User: The target is a YecA family protein from Gammaproteobacteria, possibly a single domain of it, and the starting design is a 63-residue minibinder.

Target sequence: MQGNDAFERVERALAGVDAEFDAAQSHGMLCGMLSAPNSVKPAAWIAQVLVNTEPKGEPAQFCLTELAALFERTVAEMDDANLEFQLLLPDDSAPITARASALGNWCDGFLYGMGMSSLKPDMQLPREVSEALRDMGEIAQVEINPDAEEENEQAYAQLVEYVRVAALLIMETLRPTAKPTVQPKNDRTLH

Starting binder sequence: PRSEAEADAERRERLEAFFSPEEAERLVRVFADEGPLLDRFIRQFENDPELAERARERAARAR

Structure prediction before any mutation:
Amino acid sequence: MQGNDAFERVERALAGVDAEFDAAQSHGMLCGMLSAPNSVKPAAWIAQVLVNTEPKGEPAQFCLTELAALFERTVAEMDDANLEFQLLLPDDSAPITARASALGNWCDGFLYGMGMSSLKPDMQLPREVSEALRDMGEIAQVEINPDAEEENEQAYAQLVEYVRVAALLIMETLRPTAKPTVQPKNDRTLH
Amino acid sequence: PRSEAEADAERRERLEAFFSPEEAERLVRVFADEGPLLDRFIRQFENDPELAERARERAARAR
Repeated sequence: MQGNDAFERVERALAGVDAEFDAAQSHGMLCGMLSAPNSVKPAAWIAQVLVNTEPKGEPAQFCLTELAALFERTVAEMDDANLEFQLLLPDDSAPITARASALGNWCDGFLYGMGMSSLKPDMQLPREVSEALRDMGEIAQVEINPDAEEENEQAYAQLVEYVRVAALLIMETLRPTAKPTVQPKNDRTLH
Repeated sequence: PRSEAEADAERRERLEAFFSPEEAERLVRVFADEGPLLDRFIRQFENDPELAERARERAARAR
């Protein structure tokens, strides 16, 4: 049972081993890898998050605990429609600029994780998936106007929800354990 | 050479020196099919003098 400060625990775990990826990036990467047609082995994600590190001692012990827990929680949230899948992001006490940066990092991680997947280069992606991936790339590049605090809060909340739903859409569309949607999606081509 | 299930049971037992039973079970589950990588971490923990001493103290208190 993860508490409200799961972001802080994962961030501390990664910092303790000098990881090159932060908590938001690591979670986004996991979700991107899990959305690909081939199953992702948890150890492959953990190995990538810890690339170029030499984790040892108590920091490695803590890091393995937190990454394994995050993996299992994320899979459970993606597999159960009744669970609310959540992005691993700083809570509302963090400055808006830090939260927006983390959201961008999450999106960058997601795109990176998709690129690590076994998607065939020639595979045509459904239009909704392609558009969602493009939007994530744009969100990753968003710059915050520091003079618009209330508008930034509302925009951040809307973007987080958009990214959450987009990730679920991509996973539901691409994961190999889901059956292809039975021809219900011809609405766009009704004439 | 042991079966995969026997190897996982051995890994779980060794991990319980350093992790709670719930954490050890999760690690074996998470590293399924990557047992050699998990074995590397287990040996690293067993070879760390401070972790090994804390593991012995923990085991003595739990009894």

How does the binder sit on the target?

Advisor: All structures and effects on binding described here are computed, with none measured in an experiment. The binder covers a mostly helical patch of the target. From the binder's second helix, E23 meets target T65, L27 meets L64, and F31 rests on A43 and I46. Binder V30 and R26 lie over target A68, and R26 and R29 form salt bridges with target E72.

From the binder's third helix, F41 and F45 also reach target L64, while Q44 hydrogen bonds to the backbone of target P55. Binder F18 and F19 meet target Q61, and binder E34 sits by A43. On the fourth helix, L51 touches target G57 and R54 pairs with target E58.

User: Taking this design as the parent sequence, what does the substitution V30I do?

Advisor: It is predicted to destabilize the complex severely. Binder V30 fits against target A68 and E72, and with isoleucine the binder has no reliable modelled placement. The substitution adds only one carbon, so the space here may be tight.

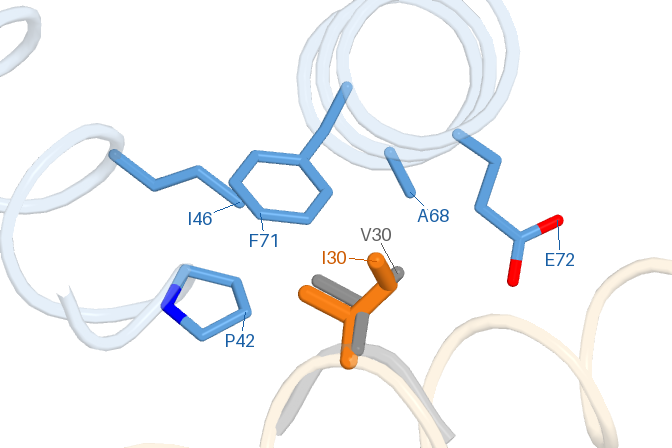
V30I near target P42, I46, A68, F71 and E72, with the old side chain in gray, the new one in orange and target residues in blue. Only one of the repeated predictions is pictured each time, with dashes for its possible hydrogen bonds; the text counts only contacts that most of the models share.

User: What about F19S?

Advisor: A large destabilization is predicted. Binder F19, in a loop, lays its ring against target Q61, whereas the serine mutant has no clear binding arrangement. A small polar side chain probably cannot replace that broad surface.

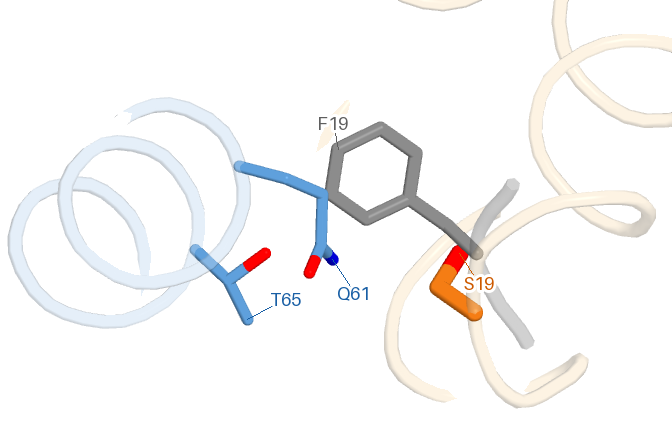
F19S with target Q61 and T65.

User: How does F45A fare?

Advisor: This mutant is predicted to be far less stable in complex than the parent sequence. Binder F45 spans target A60, Q61 and L64. The mutant's position is too uncertain to assign contacts, but trimming the ring to a methyl group would plausibly leave a hollow in the interface.

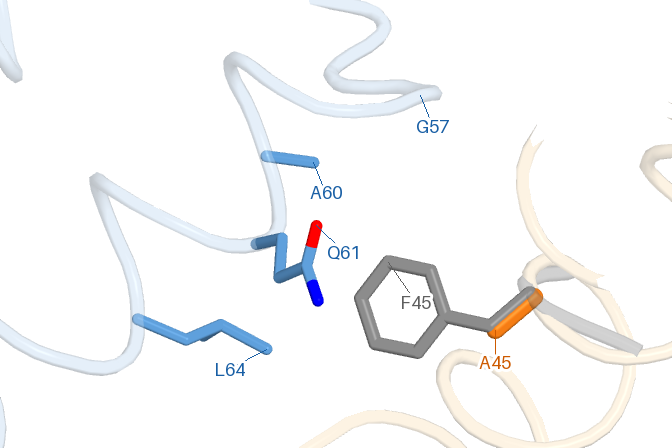
F45A laid onto the parent's pose, with target G57, A60, Q61 and L64.

User: And F45I, at the same position?

Advisor: Isoleucine is also predicted to destabilize the complex greatly, again with no dependable docking. It is hydrophobic, but shorter than phenylalanine and branched near the backbone. Together with alanine, it suggests that covering target A60, Q61 and L64 takes the reach and flat shape of a ring.

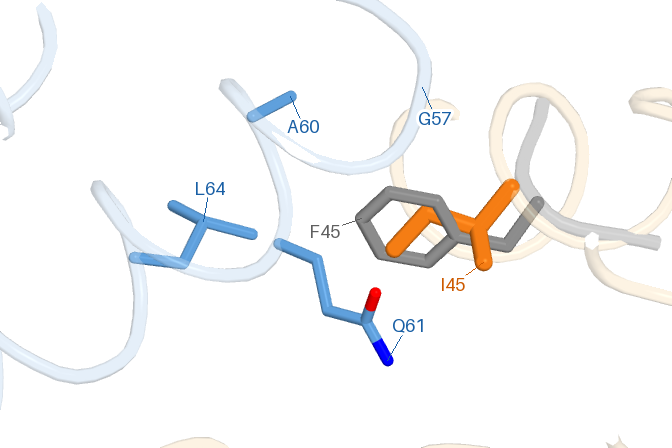
F45I laid onto the parent's pose, with target G57, A60, Q61 and L64.

User: What happens with R26Y?

Advisor: The prediction is a sharp loss of stability. Binder R26 stretches over target A68 and A69 and forms a salt bridge with E72. Tyrosine has neither the charge nor the flexibility, which may be why this mutant finds no convincing placement.

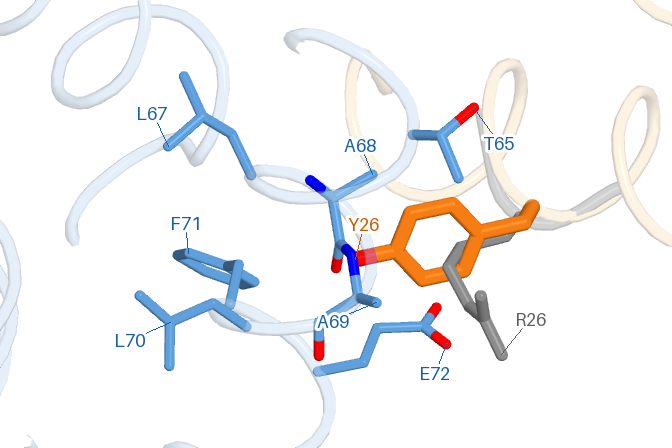
R26Y laid onto the parent's pose, with target T65 and L67 through E72.

User: What is the effect of F19L?

Advisor: Leucine is predicted to destabilize the complex heavily, leaving the binder's position unresolved. Since both leucine and serine fall short, the contact with target Q61 seems to need more than a greasy side chain. The ring might also brace the binder's own loop.

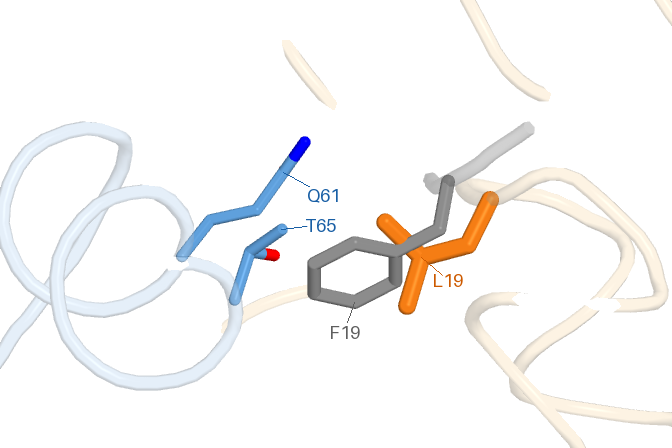
F19L with target Q61 and T65.

User: How about R26A?

Advisor: The complex is predicted to be much less stable, and no trustworthy arrangement emerges. Alanine can neither pair with target E72 nor stretch across A68 and A69. Like tyrosine, it lacks a long, positively charged side chain, the likely requirement here.

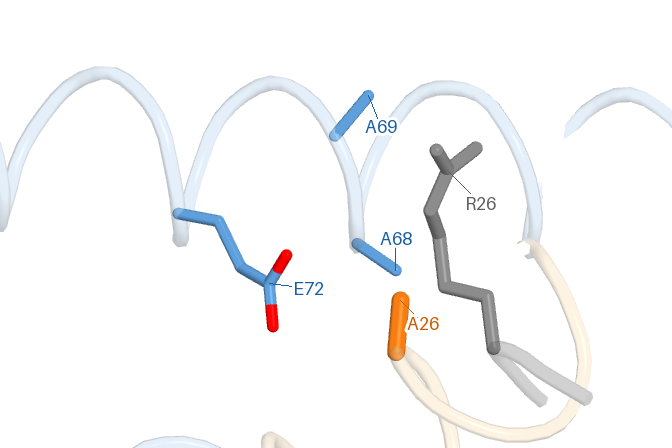
R26A with target A68, A69 and E72.

User: What does L27R do?

Advisor: It is predicted to weaken the complex drastically. Binder L27 makes a leucine-to-leucine contact with target L64, while the mutant's contacts cannot be established. Arginine would bring a charge onto a nonpolar spot, which is usually costly.

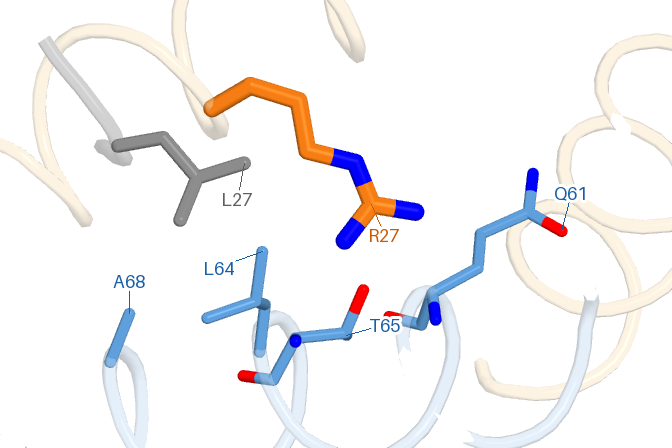
L27R laid onto the parent's pose, with target Q61, L64, T65 and A68.

User: And L27F?

Advisor: Here too the predicted destabilization is large, with no well-defined binding mode. Phenylalanine is nonpolar, so charge cannot explain both results. Both replacements are bigger than leucine, which suggests limited room beside target L64. The starting design remains the parent sequence.

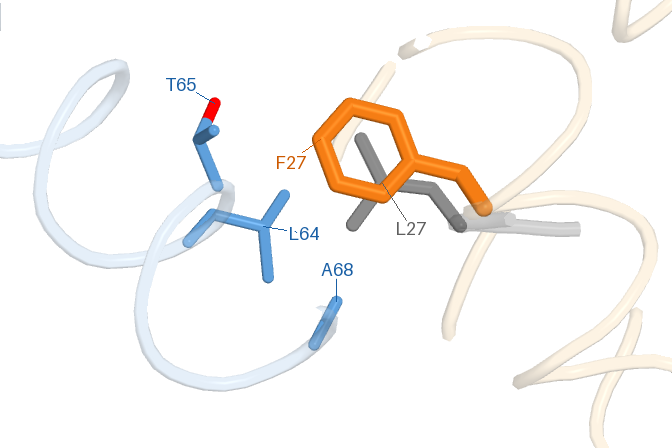
L27F with target L64, T65 and A68.

User: What comes of F41Y?

Advisor: This substitution is predicted to stabilize the complex, and it enters the parent sequence. Tyrosine at binder position 41 rests against target L64 just as phenylalanine does. No hydrogen bond from the added hydroxyl to the target appears, so the contacts do not explain the gain.

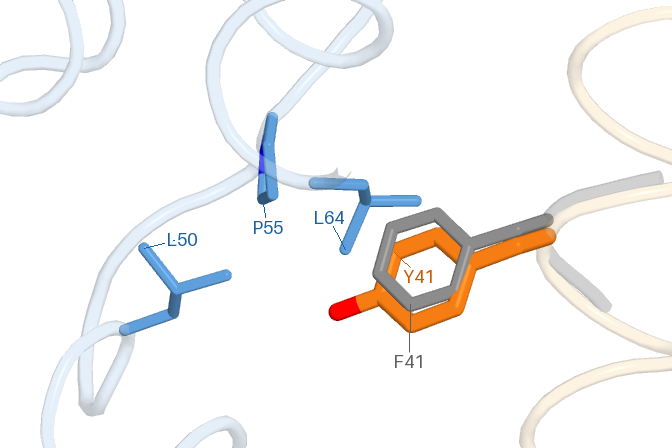
F41Y with target L50, P55 and L64.

User: On that parent sequence, what does E34D do?

Advisor: A more stable complex is predicted, so the parent sequence becomes F41Y/E34D. With Y41 present, binder E34 lies against target K41 and A43 and forms a salt bridge with that lysine. The shorter aspartate gives up the bridge and only grazes A43, so its own contacts do not account for the improvement. It may suit the binder's loop better, as aspartate often does in turns.

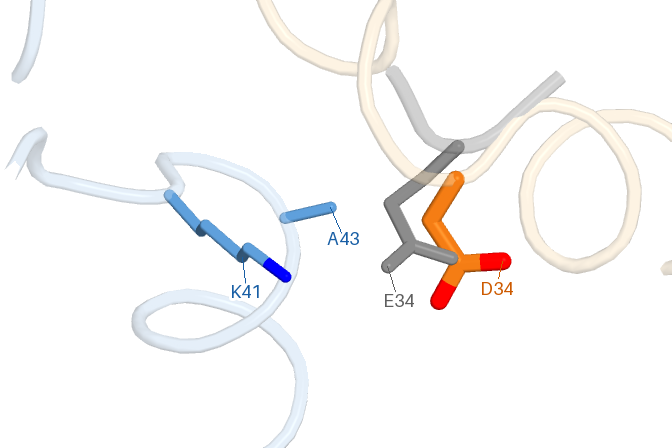
E34D with target K41 and A43.

User: How does R54K compare?

Advisor: It is predicted to leave stability essentially unchanged, and the parent sequence keeps R54. The binder's arginine both leans on target E58 and forms a salt bridge with it. Lysine retains only the bridge, suggesting that the charge matters more than the extra packing.

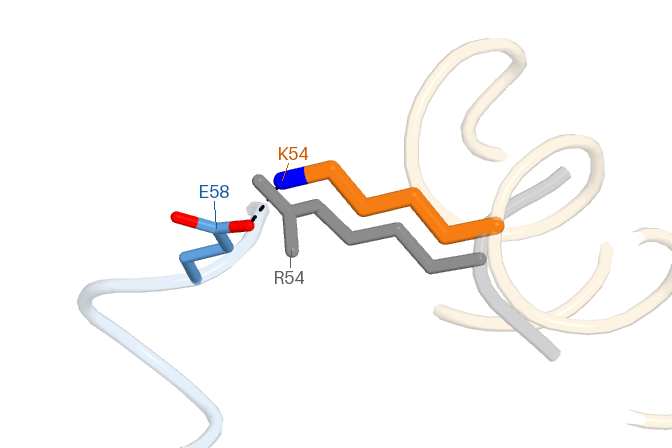
R54K with target E58.

User: And R54V?

Advisor: Valine is predicted to destabilize the complex and is not kept. Short and uncharged, it loses the bridge to target E58 and makes no lasting contact with the target, which fits a need for positive charge. Other contacts shift too: binder V30 leaves target P42 and binder Y41 leaves P55, while binder D48 gains a hydrogen bond to the backbone of target G57.

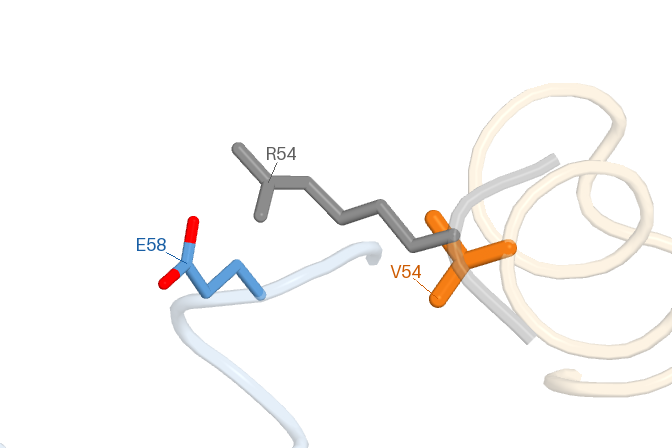
R54V with target E58.

User: What about L51N?

Advisor: The predicted complex is less stable, so leucine stays. In the parent sequence, binder L51 nestles against target G57, E58 and Q61. Asparagine still touches G57 and makes hydrogen bonds to Q61 and the E58 backbone. Binder D48 again bonds to the G57 backbone, but binder F18 loses its backbone hydrogen bond to Q61. The new bonds may not repay the lost packing, since polar groups must shed water to form them.

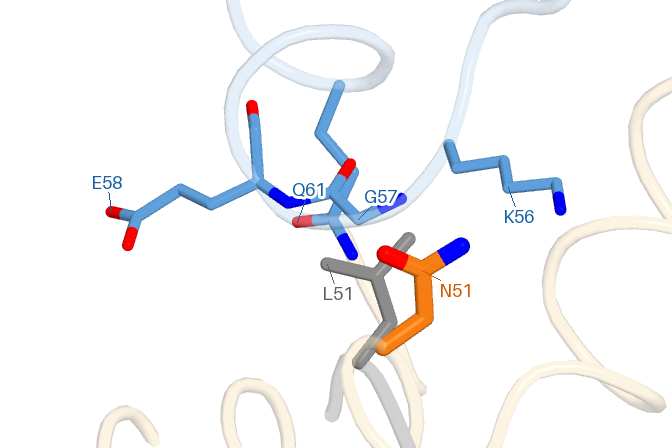
L51N with the parent laid onto the mutant's pose, showing target K56, G57, E58 and Q61.

User: What does R26A do on the F41Y/E34D parent sequence?

Advisor: It is again predicted to destabilize the complex, though less severely than in the starting design, and R26 is retained. This time the binder still has a defined position. Its A26 only brushes target E72, without the salt bridge or the contacts with A68 and A69. The improved parent sequence may be better able to absorb that loss.

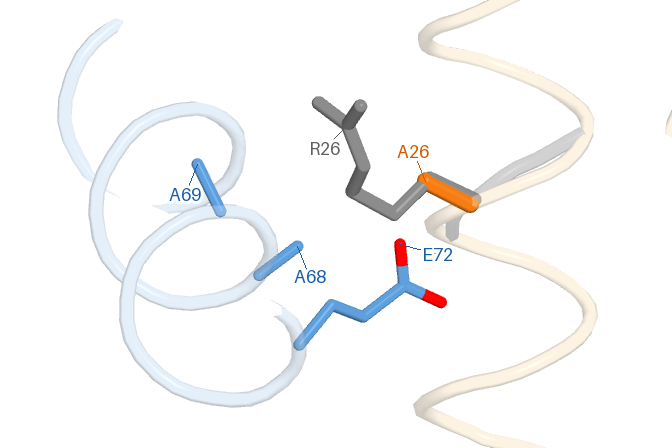
R26A in the F41Y/E34D binder, with target A68, A69 and E72.

User: How does Y41M fare?

Advisor: Methionine is predicted to lower the stability of the complex, so tyrosine is kept. In this parent sequence, binder Y41 reaches both target P55 and L64, while M41 holds only L64. Binder L37 gains a contact with target A43, and binder D48 bonds to the G57 backbone, without making up the difference. Aromatic rings stack well on proline, which may be part of tyrosine's advantage over methionine.

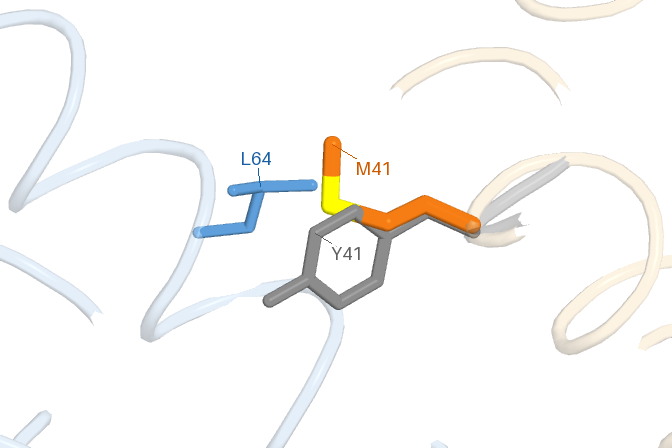
Y41M with the parent laid onto the mutant's pose, showing target L64.

User: Which design is best overall?

Advisor: F41Y/E34D, which is predicted to form a far more stable complex than the starting design, with a confidently modelled interface.

Final binder sequence: PRSEAEADAERRERLEAFFSPEEAERLVRVFADDGPLLDRYIRQFENDPELAERARERAARAR

Most of the original contacts persist. Among the differences, binder V30 also reaches target P42, binder D33 lies against target K41, and binder Q44 no longer hydrogen bonds to target P55.

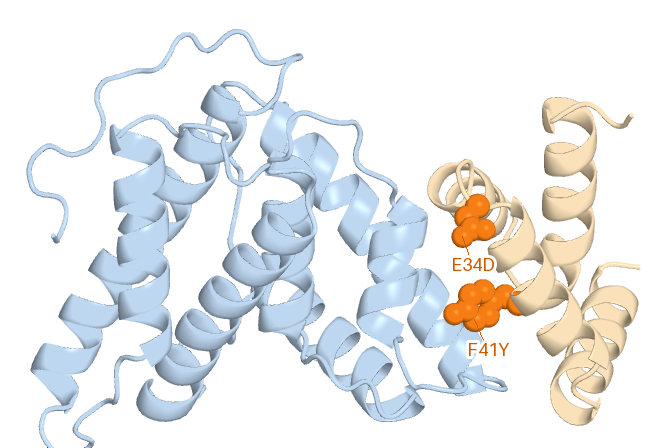
The final complex, with the target in pale blue, the binder in pale orange and the substituted side chains D34 and Y41 as orange spheres.

User: So what does this target want from a binder?

Advisor: The predictions favor closely fitted nonpolar side chains along the target helix that carries A60, Q61, L64 and A68. That means phenylalanine at binder positions 19 and 45, leucine at 27 and valine at 30. At binder position 41, by target P55 and L64, tyrosine does best of the residues compared, and at 51, by target G57, leucine beats asparagine.

The target's glutamates favor positive partners: arginine at binder position 26 for E72, and arginine or lysine at 54 for E58. In the binder's loop, aspartate is preferred to glutamate at 34, even at the cost of a salt bridge.

The predictions argue against enlarging binder residues 27 or 30, replacing the rings at 19, 41 or 45 with nonaromatic side chains, removing the charge at 26 or 54, and trading the packing at 51 for hydrogen bonds.